The target is a winged helix-turn-helix transcriptional regulator from Gammaproteobacteria.

Its sequence: MDPATVESALKRLHPAGVEWVSYTCKISGKTEAILLIGDDMASQLTESLPEVDDANGMKILAGLYSAELCECDVATLTRLPEEDVIRQLERFTVAGIVSHRKIHEMNYYRLSSETIRQRLSDVIDASE

The starting minibinder: SMTKAEEVKMLYEEIEVLLQQLEVMQADMKANGGSWRQRMKYSRLHRMAKRKFKRVRQLQAEMQ

Modelled complex:
Amino acid sequence: MDPATVESALKRLHPAGVEWVSYTCKISGKTEAILLIGDDMASQLTESLPEVDDANGMKILAGLYSAELCECDVATLTRLPEEDVIRQLERFTVAGIVSHRKIHEMNYYRLSSETIRQRLSDVIDASE
Amino acid sequence: SMTKAEEVKMLYEEIEVLLQQLEVMQADMKANGGSWRQRMKYSRLHRMAKRKFKRVRQLQAEMQ
């Protein structure tokens, strides 16, 4: 098998509506792969997570599964309006799904519910 | 321990298996509709094949 054959096959087989984006954490300097999901995937996943009744909320949680993110980075990575991101993060904070800490005048969010983290792990990192 | 040439050979064999599996999964999802679990698994396998291929290219560059 040659490199050109492999490259051609990988391009032809590229998944639709799921993407892994490199993100360098502003706090630790470490690079993480952040999962970005499209509208169809996000909507389907809400059927498995009734606490998350909104496709945009699901996109936000998929991102936070991989890394602690500030509000603006969440908005940039998910391509959602920052106001909508803030509203969803506030809702998730009240619900105990996420928590935040302030670093250099910015709120950094992370998943805080082990139940939600495990259920996302079952979807994102399922082994079969 | 395994030589670079042996590792390259092994990685190409693993990539071929993954690509064959991806072909089958893509056809199945196209014909029968893909669940989110199938689409996530597909994405993980595709990423795995890409990472192994990146490793192959790295090893081949080191062998020159």

Every structure described here, and every gain, loss or tie in binding, is computed rather than measured.

We begin with E16→Q, R39→V and H46→R in the binder. E16 touches target M1, R39 touches target M41, and H46 lies against target L10, L13, H14 and P15. With these substitutions, engagement will likely be impaired. The binder shifts, R46 hydrogen-bonds to the target backbone, and binder M40 leaves target L35, M41 and I124. That lost hydrophobic packing may be the cost, and we keep the starting design.

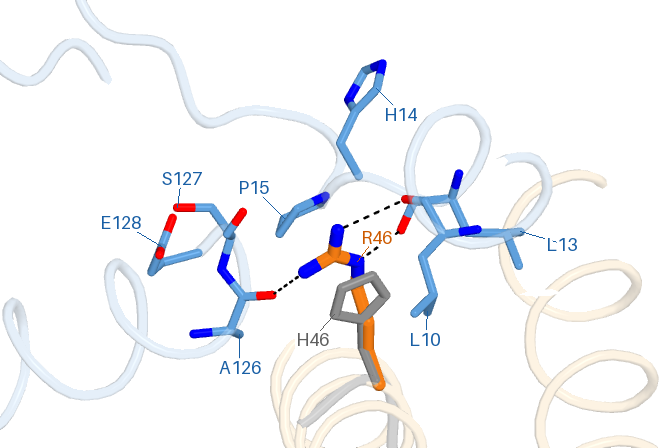
H46→R near target L10, L13, H14 and P15, with the old binder overlaid on the new pose (old side chain gray, new orange, target blue). Dashes in these pictures mark polar contacts in a single prediction; the text follows the consensus of the predictions, so the two can differ.

Next come Y42→D, F53→L and R57→M. Y42 hydrogen-bonds to the backbone of target L13, F53 covers target P3, V6, E7 and L10, and R57 also meets P3. What this produces is much weaker predicted binding. The binder cannot be placed reliably, perhaps because two aromatic contacts disappear together.

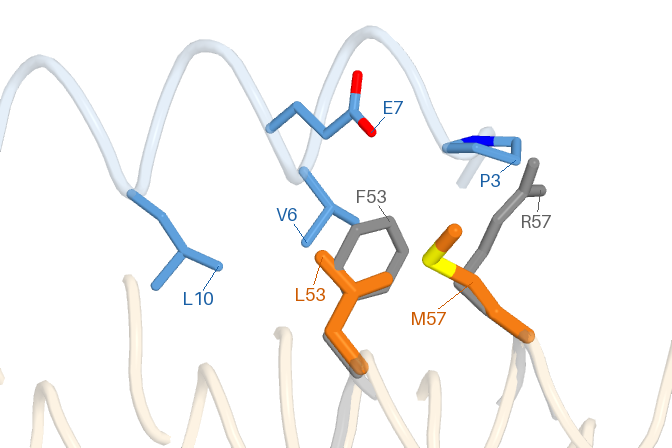
F53→L and R57→M, overlaid on the earlier pose, near target P3, V6, E7 and L10.

Now take S43→A. The serine sits against target P15 and V18 and hydrogen-bonds to target W20. Relative to the best design so far, the modelled interaction is stronger. Alanine keeps the packing without the hydrogen bond, suggesting that this largely nonpolar spot prefers a methyl group to a hydroxyl. We carry A43 forward.

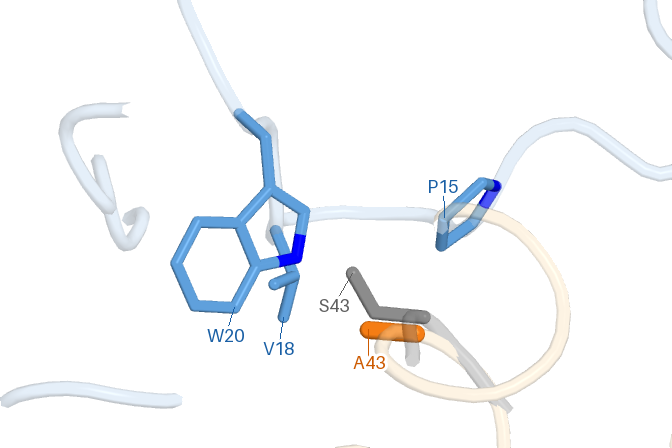
S43→A beside target P15, V18 and W20.

On the binder's first helix, Y12→F alters a ring touching target M1 and V6. Against the best design so far, the prediction is a tie. Phenylalanine keeps both contacts and adds target P3, so the hydroxyl seems dispensable. Ties are not carried forward.

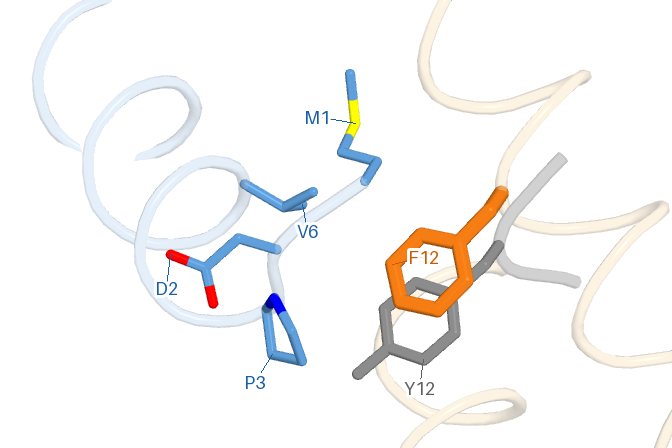
Y12→F beside target M1, P3 and V6.

Consider A49→R with F53→S. A49 only grazes target L10, while F53 spans target P3 to L10. If the binder takes these on, engagement will likely be severely impaired. No dependable pose emerges. Serine may leave that hydrophobic surface uncovered, or arginine may crowd it.

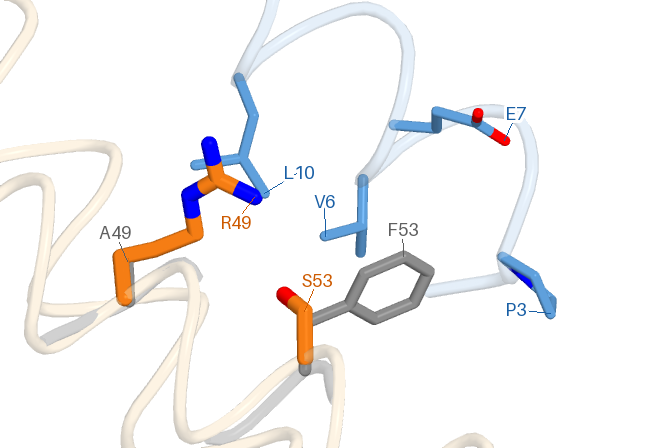
F53→S and A49→R, overlaid on the earlier pose, near target P3, V6, E7 and L10.

Another design combines W36→L, M40→L and H46→Y. W36 touches target M41, L45, S48 and V123; M40 touches target V18, L35 and M41; H46 hydrogen-bonds to the backbone of target L10. The result is tighter predicted binding. L36 keeps most of tryptophan's partners, L40 meets target L35, V123 and I124, and Y46 preserves histidine's contacts. Binder R39 gains a hydrogen bond to the backbone of target A16. A better hydrophobic fit is plausible, though no single substitution can be credited. All three stay.

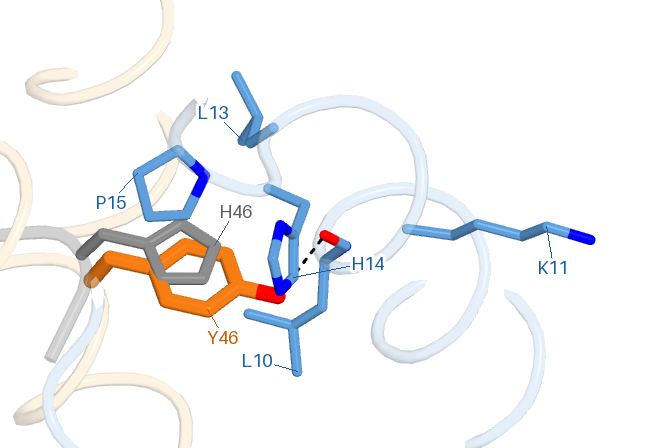
H46→Y among target L10, L13, H14 and P15.

Now we have Y12→F, L40→A and R44→E. Y12 touches target M1 and V6, L40 occupies the patch around target L35, and R44 hydrogen-bonds to the backbone of target A126. Together they make the computed interaction far weaker. The binder shifts: F12 adds target D2 and P3, but A40 reaches only target W20, and E44 has no steady partner. Emptying the patch or reversing the charge could be responsible.

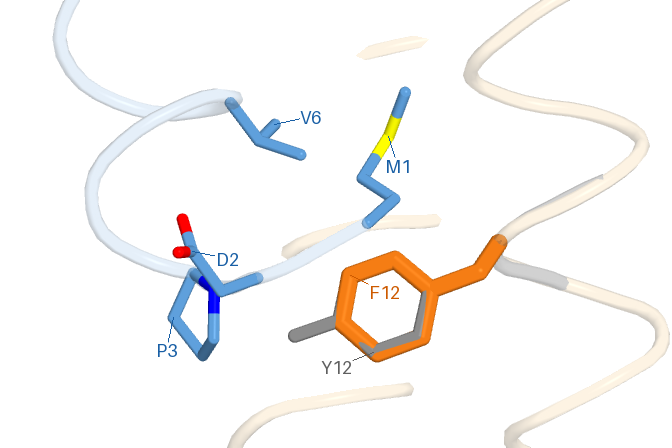
Y12→F near target M1, D2, P3 and V6, with the old binder overlaid on the new pose.

Next are L19→Q, Y42→L and R44→I. L19 rests on target A9, while Y42 and R44 hydrogen-bond to the target backbone at L13 and A126. Versus the best design so far, predicted binding is much weaker. No pose is trustworthy, but neither leucine nor isoleucine has a side chain that could replace those bonds.

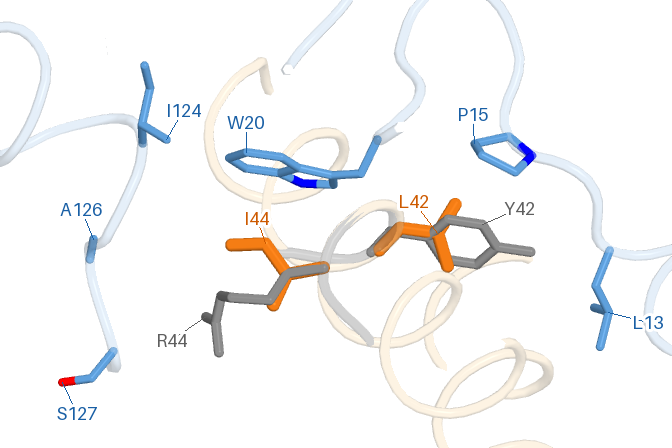
R44→I and Y42→L, overlaid on the earlier pose, near target L13, P15 and A126.

Y12→F returns alone, again changing the ring against target M1 and V6. Engagement will likely be preserved. F12 adds target D2 and P3, and polar contacts appear elsewhere, to no evident benefit. This points to positions 40 and 44 for the earlier loss involving F12.

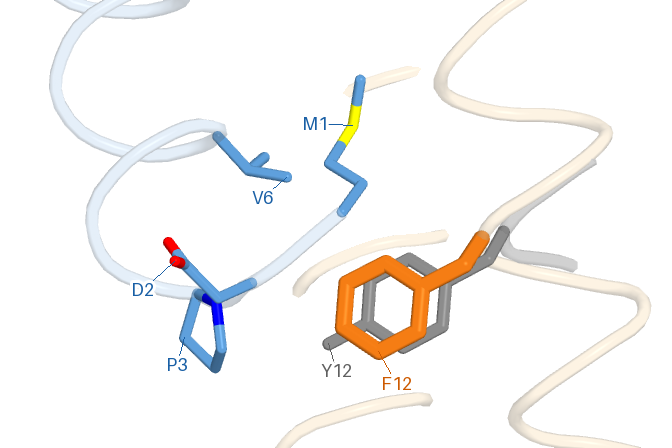
Y12→F beside target M1, D2, P3 and V6.

What about Y12→L, at that same contact with target M1 and V6? It produces essentially unaltered predicted binding. Leucine only brushes those residues, while binder L19 picks up target V6 and L10. A ring here appears optional.

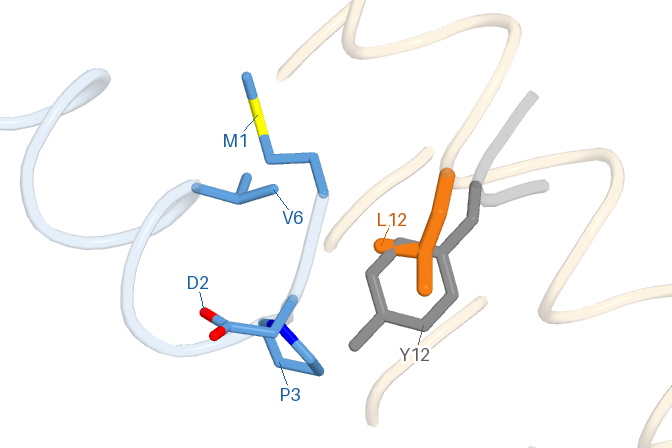
Y12→L near target M1 and V6.

Now pair E14→Q with A43→L. E14 has no lasting target contact, and A43 sits against target V18. Relative to the best design so far, the modelled interaction is far weaker. Q14 stays uninvolved, L43 meets target P15, and the binder shifts, its L36 leaving target M41 and V123. Leucine probably needs more room than this site offers.

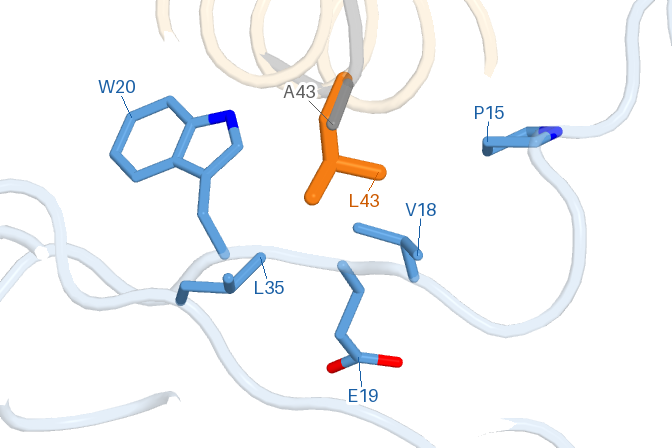
A43→L near target P15, V18 and W20, with the old binder overlaid on the new pose.

Then come Q26→E and L40→Y. Q26 hydrogen-bonds to the backbone of target R12, and L40 contacts target L35, V123 and I124. The predicted verdict: much weaker. E26 loses that bond, and Y40 retains only V123. A hydroxyl may suit this greasy patch poorly, although the new charge at 26 could contribute.

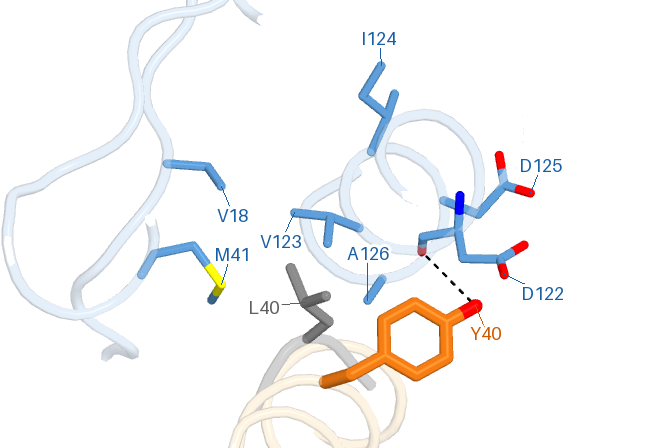
L40→Y near target V18, M41, V123 and I124.

Take R37→H, R39→M and A43→L. The arginines hydrogen-bond to the target backbone at D122 and A16, R39 also forms a salt bridge with target D40, and A43 touches target V18. Engagement will likely be greatly impaired. Those polar contacts vanish, M39 keeps target M41, and L43 meets target P15 and V18. Binder L36 again loses packing, consistent with leucine at 43 propping the helix away.

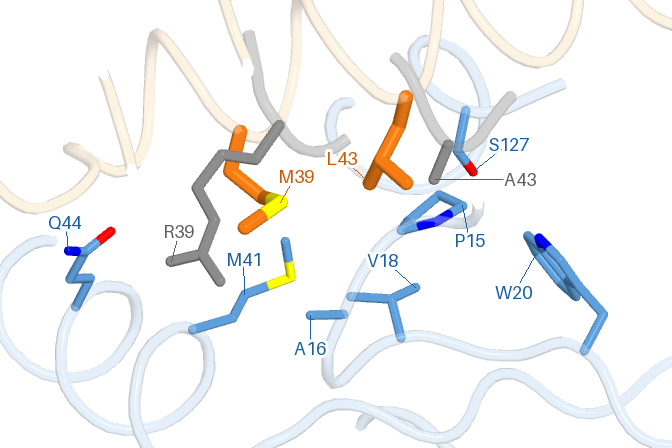
R39→M and A43→L near target P15, A16, V18 and M41.

With Y42→I and A43→F, we change the tyrosine on target L13 and P15 and the alanine on target V18. This produces far weaker predicted binding, with no convincing placement. Crowding at 43 and loss of tyrosine's hydrogen bond are both plausible causes.

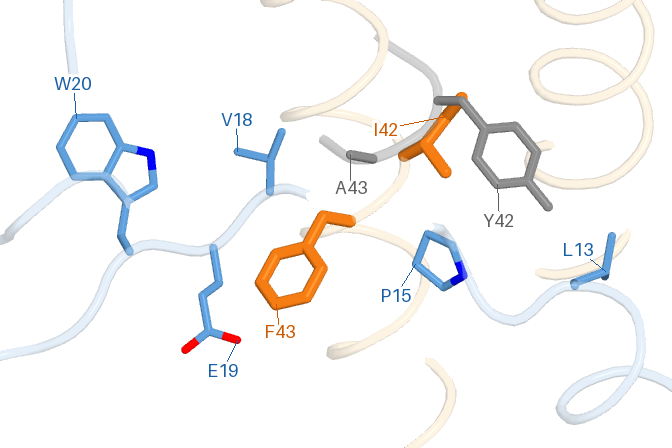
A43→F and Y42→I near target L13, P15, V18 and W20.

Now consider L36→Y and A49→I. L36 contacts target M41, L45 and V123, and A49 scarcely reaches target L10. The computed interaction is neither stronger nor weaker. Y36 adds target Q44 and a hydrogen bond to target S48, and I49 settles against L10. Binder L40 loses target V123, possibly offsetting those gains.

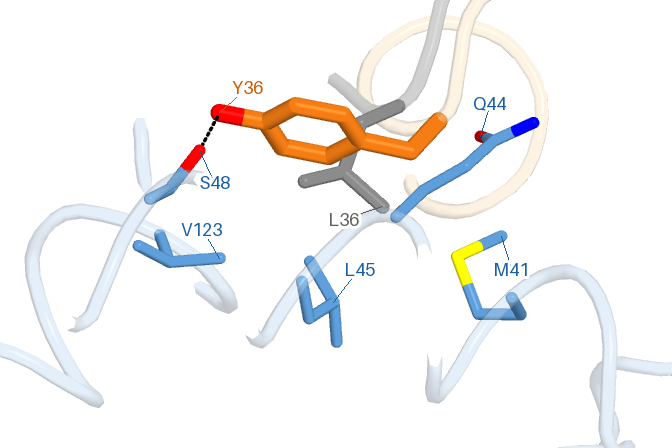
L36→Y beside target M41, Q44, L45, S48 and V123.

Q26→W and R57→Y replace residues touching target R12 and L13, and target P3, respectively. Against the best design so far, predicted binding is equivalent. W26 keeps L13 without the hydrogen bond to R12, and Y57 has no steady contact, so neither original side chain seems essential.

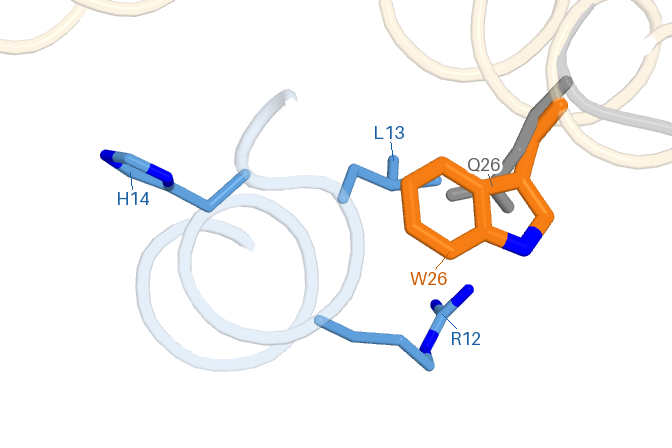
Q26→W beside target R12, L13 and H14.

We turn to L36→V and L40→F. Both leucines touch target V123, with L36 also on target M41 and L45, and L40 on target L35 and I124. If the binder takes on this pair, engagement will likely be enhanced. V36 keeps only M41, while F40 spreads across target V18, L35, I37, M41, V123 and I124. The ring probably fills the patch better, perhaps helped by its smaller neighbour. Both are kept.

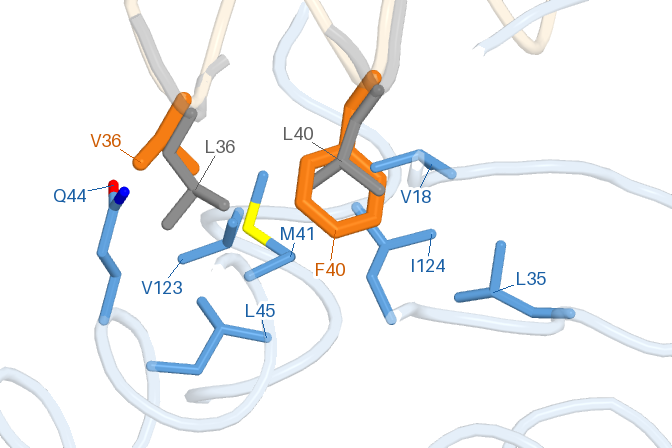
L40→F and L36→V among target V18, L35, M41, V123 and I124.

That gives the best design overall, carrying W36→V, M40→F, S43→A and H46→Y, and predicted to bind far better than the start.

Its sequence: SMTKAEEVKMLYEEIEVLLQQLEVMQADMKANGGSVRQRFKYARLYRMAKRKFKRVRQLQAEMQ

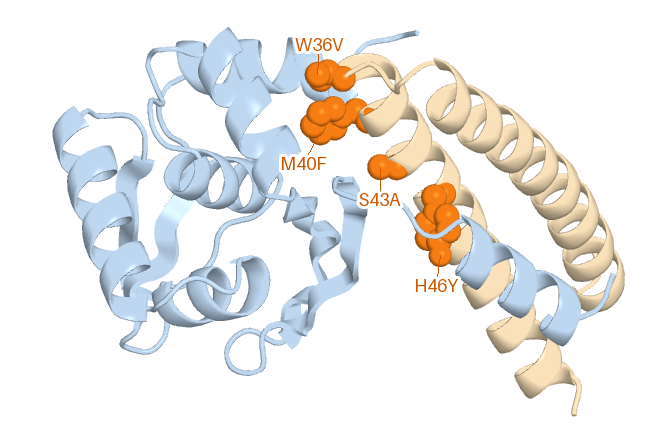
The final complex, with the target pale blue, the binder pale orange and side chains that differ from the start as orange spheres.

So what does this target want? On the binder's second helix, the predictions favor a substantial nonpolar side chain at 40, best seen as phenylalanine paired with valine at 36, and a tiny one at 43, against target V18. They favor keeping aromatics at 42, 46 and 53, with the first two hydrogen-bonding to the target backbone, and arginines at 39 and 44, though this evidence comes from combined substitutions.

On the first helix, the favored design keeps hydrophobic I15, L19 and L22 along target V6, A9 and L13, and E23 paired with target R12. Binder positions 12, 36 and 57 appear more forgiving. The predictions argue against bulk at 43, alanine or tyrosine at 40, and removing the rings at 42 and 53.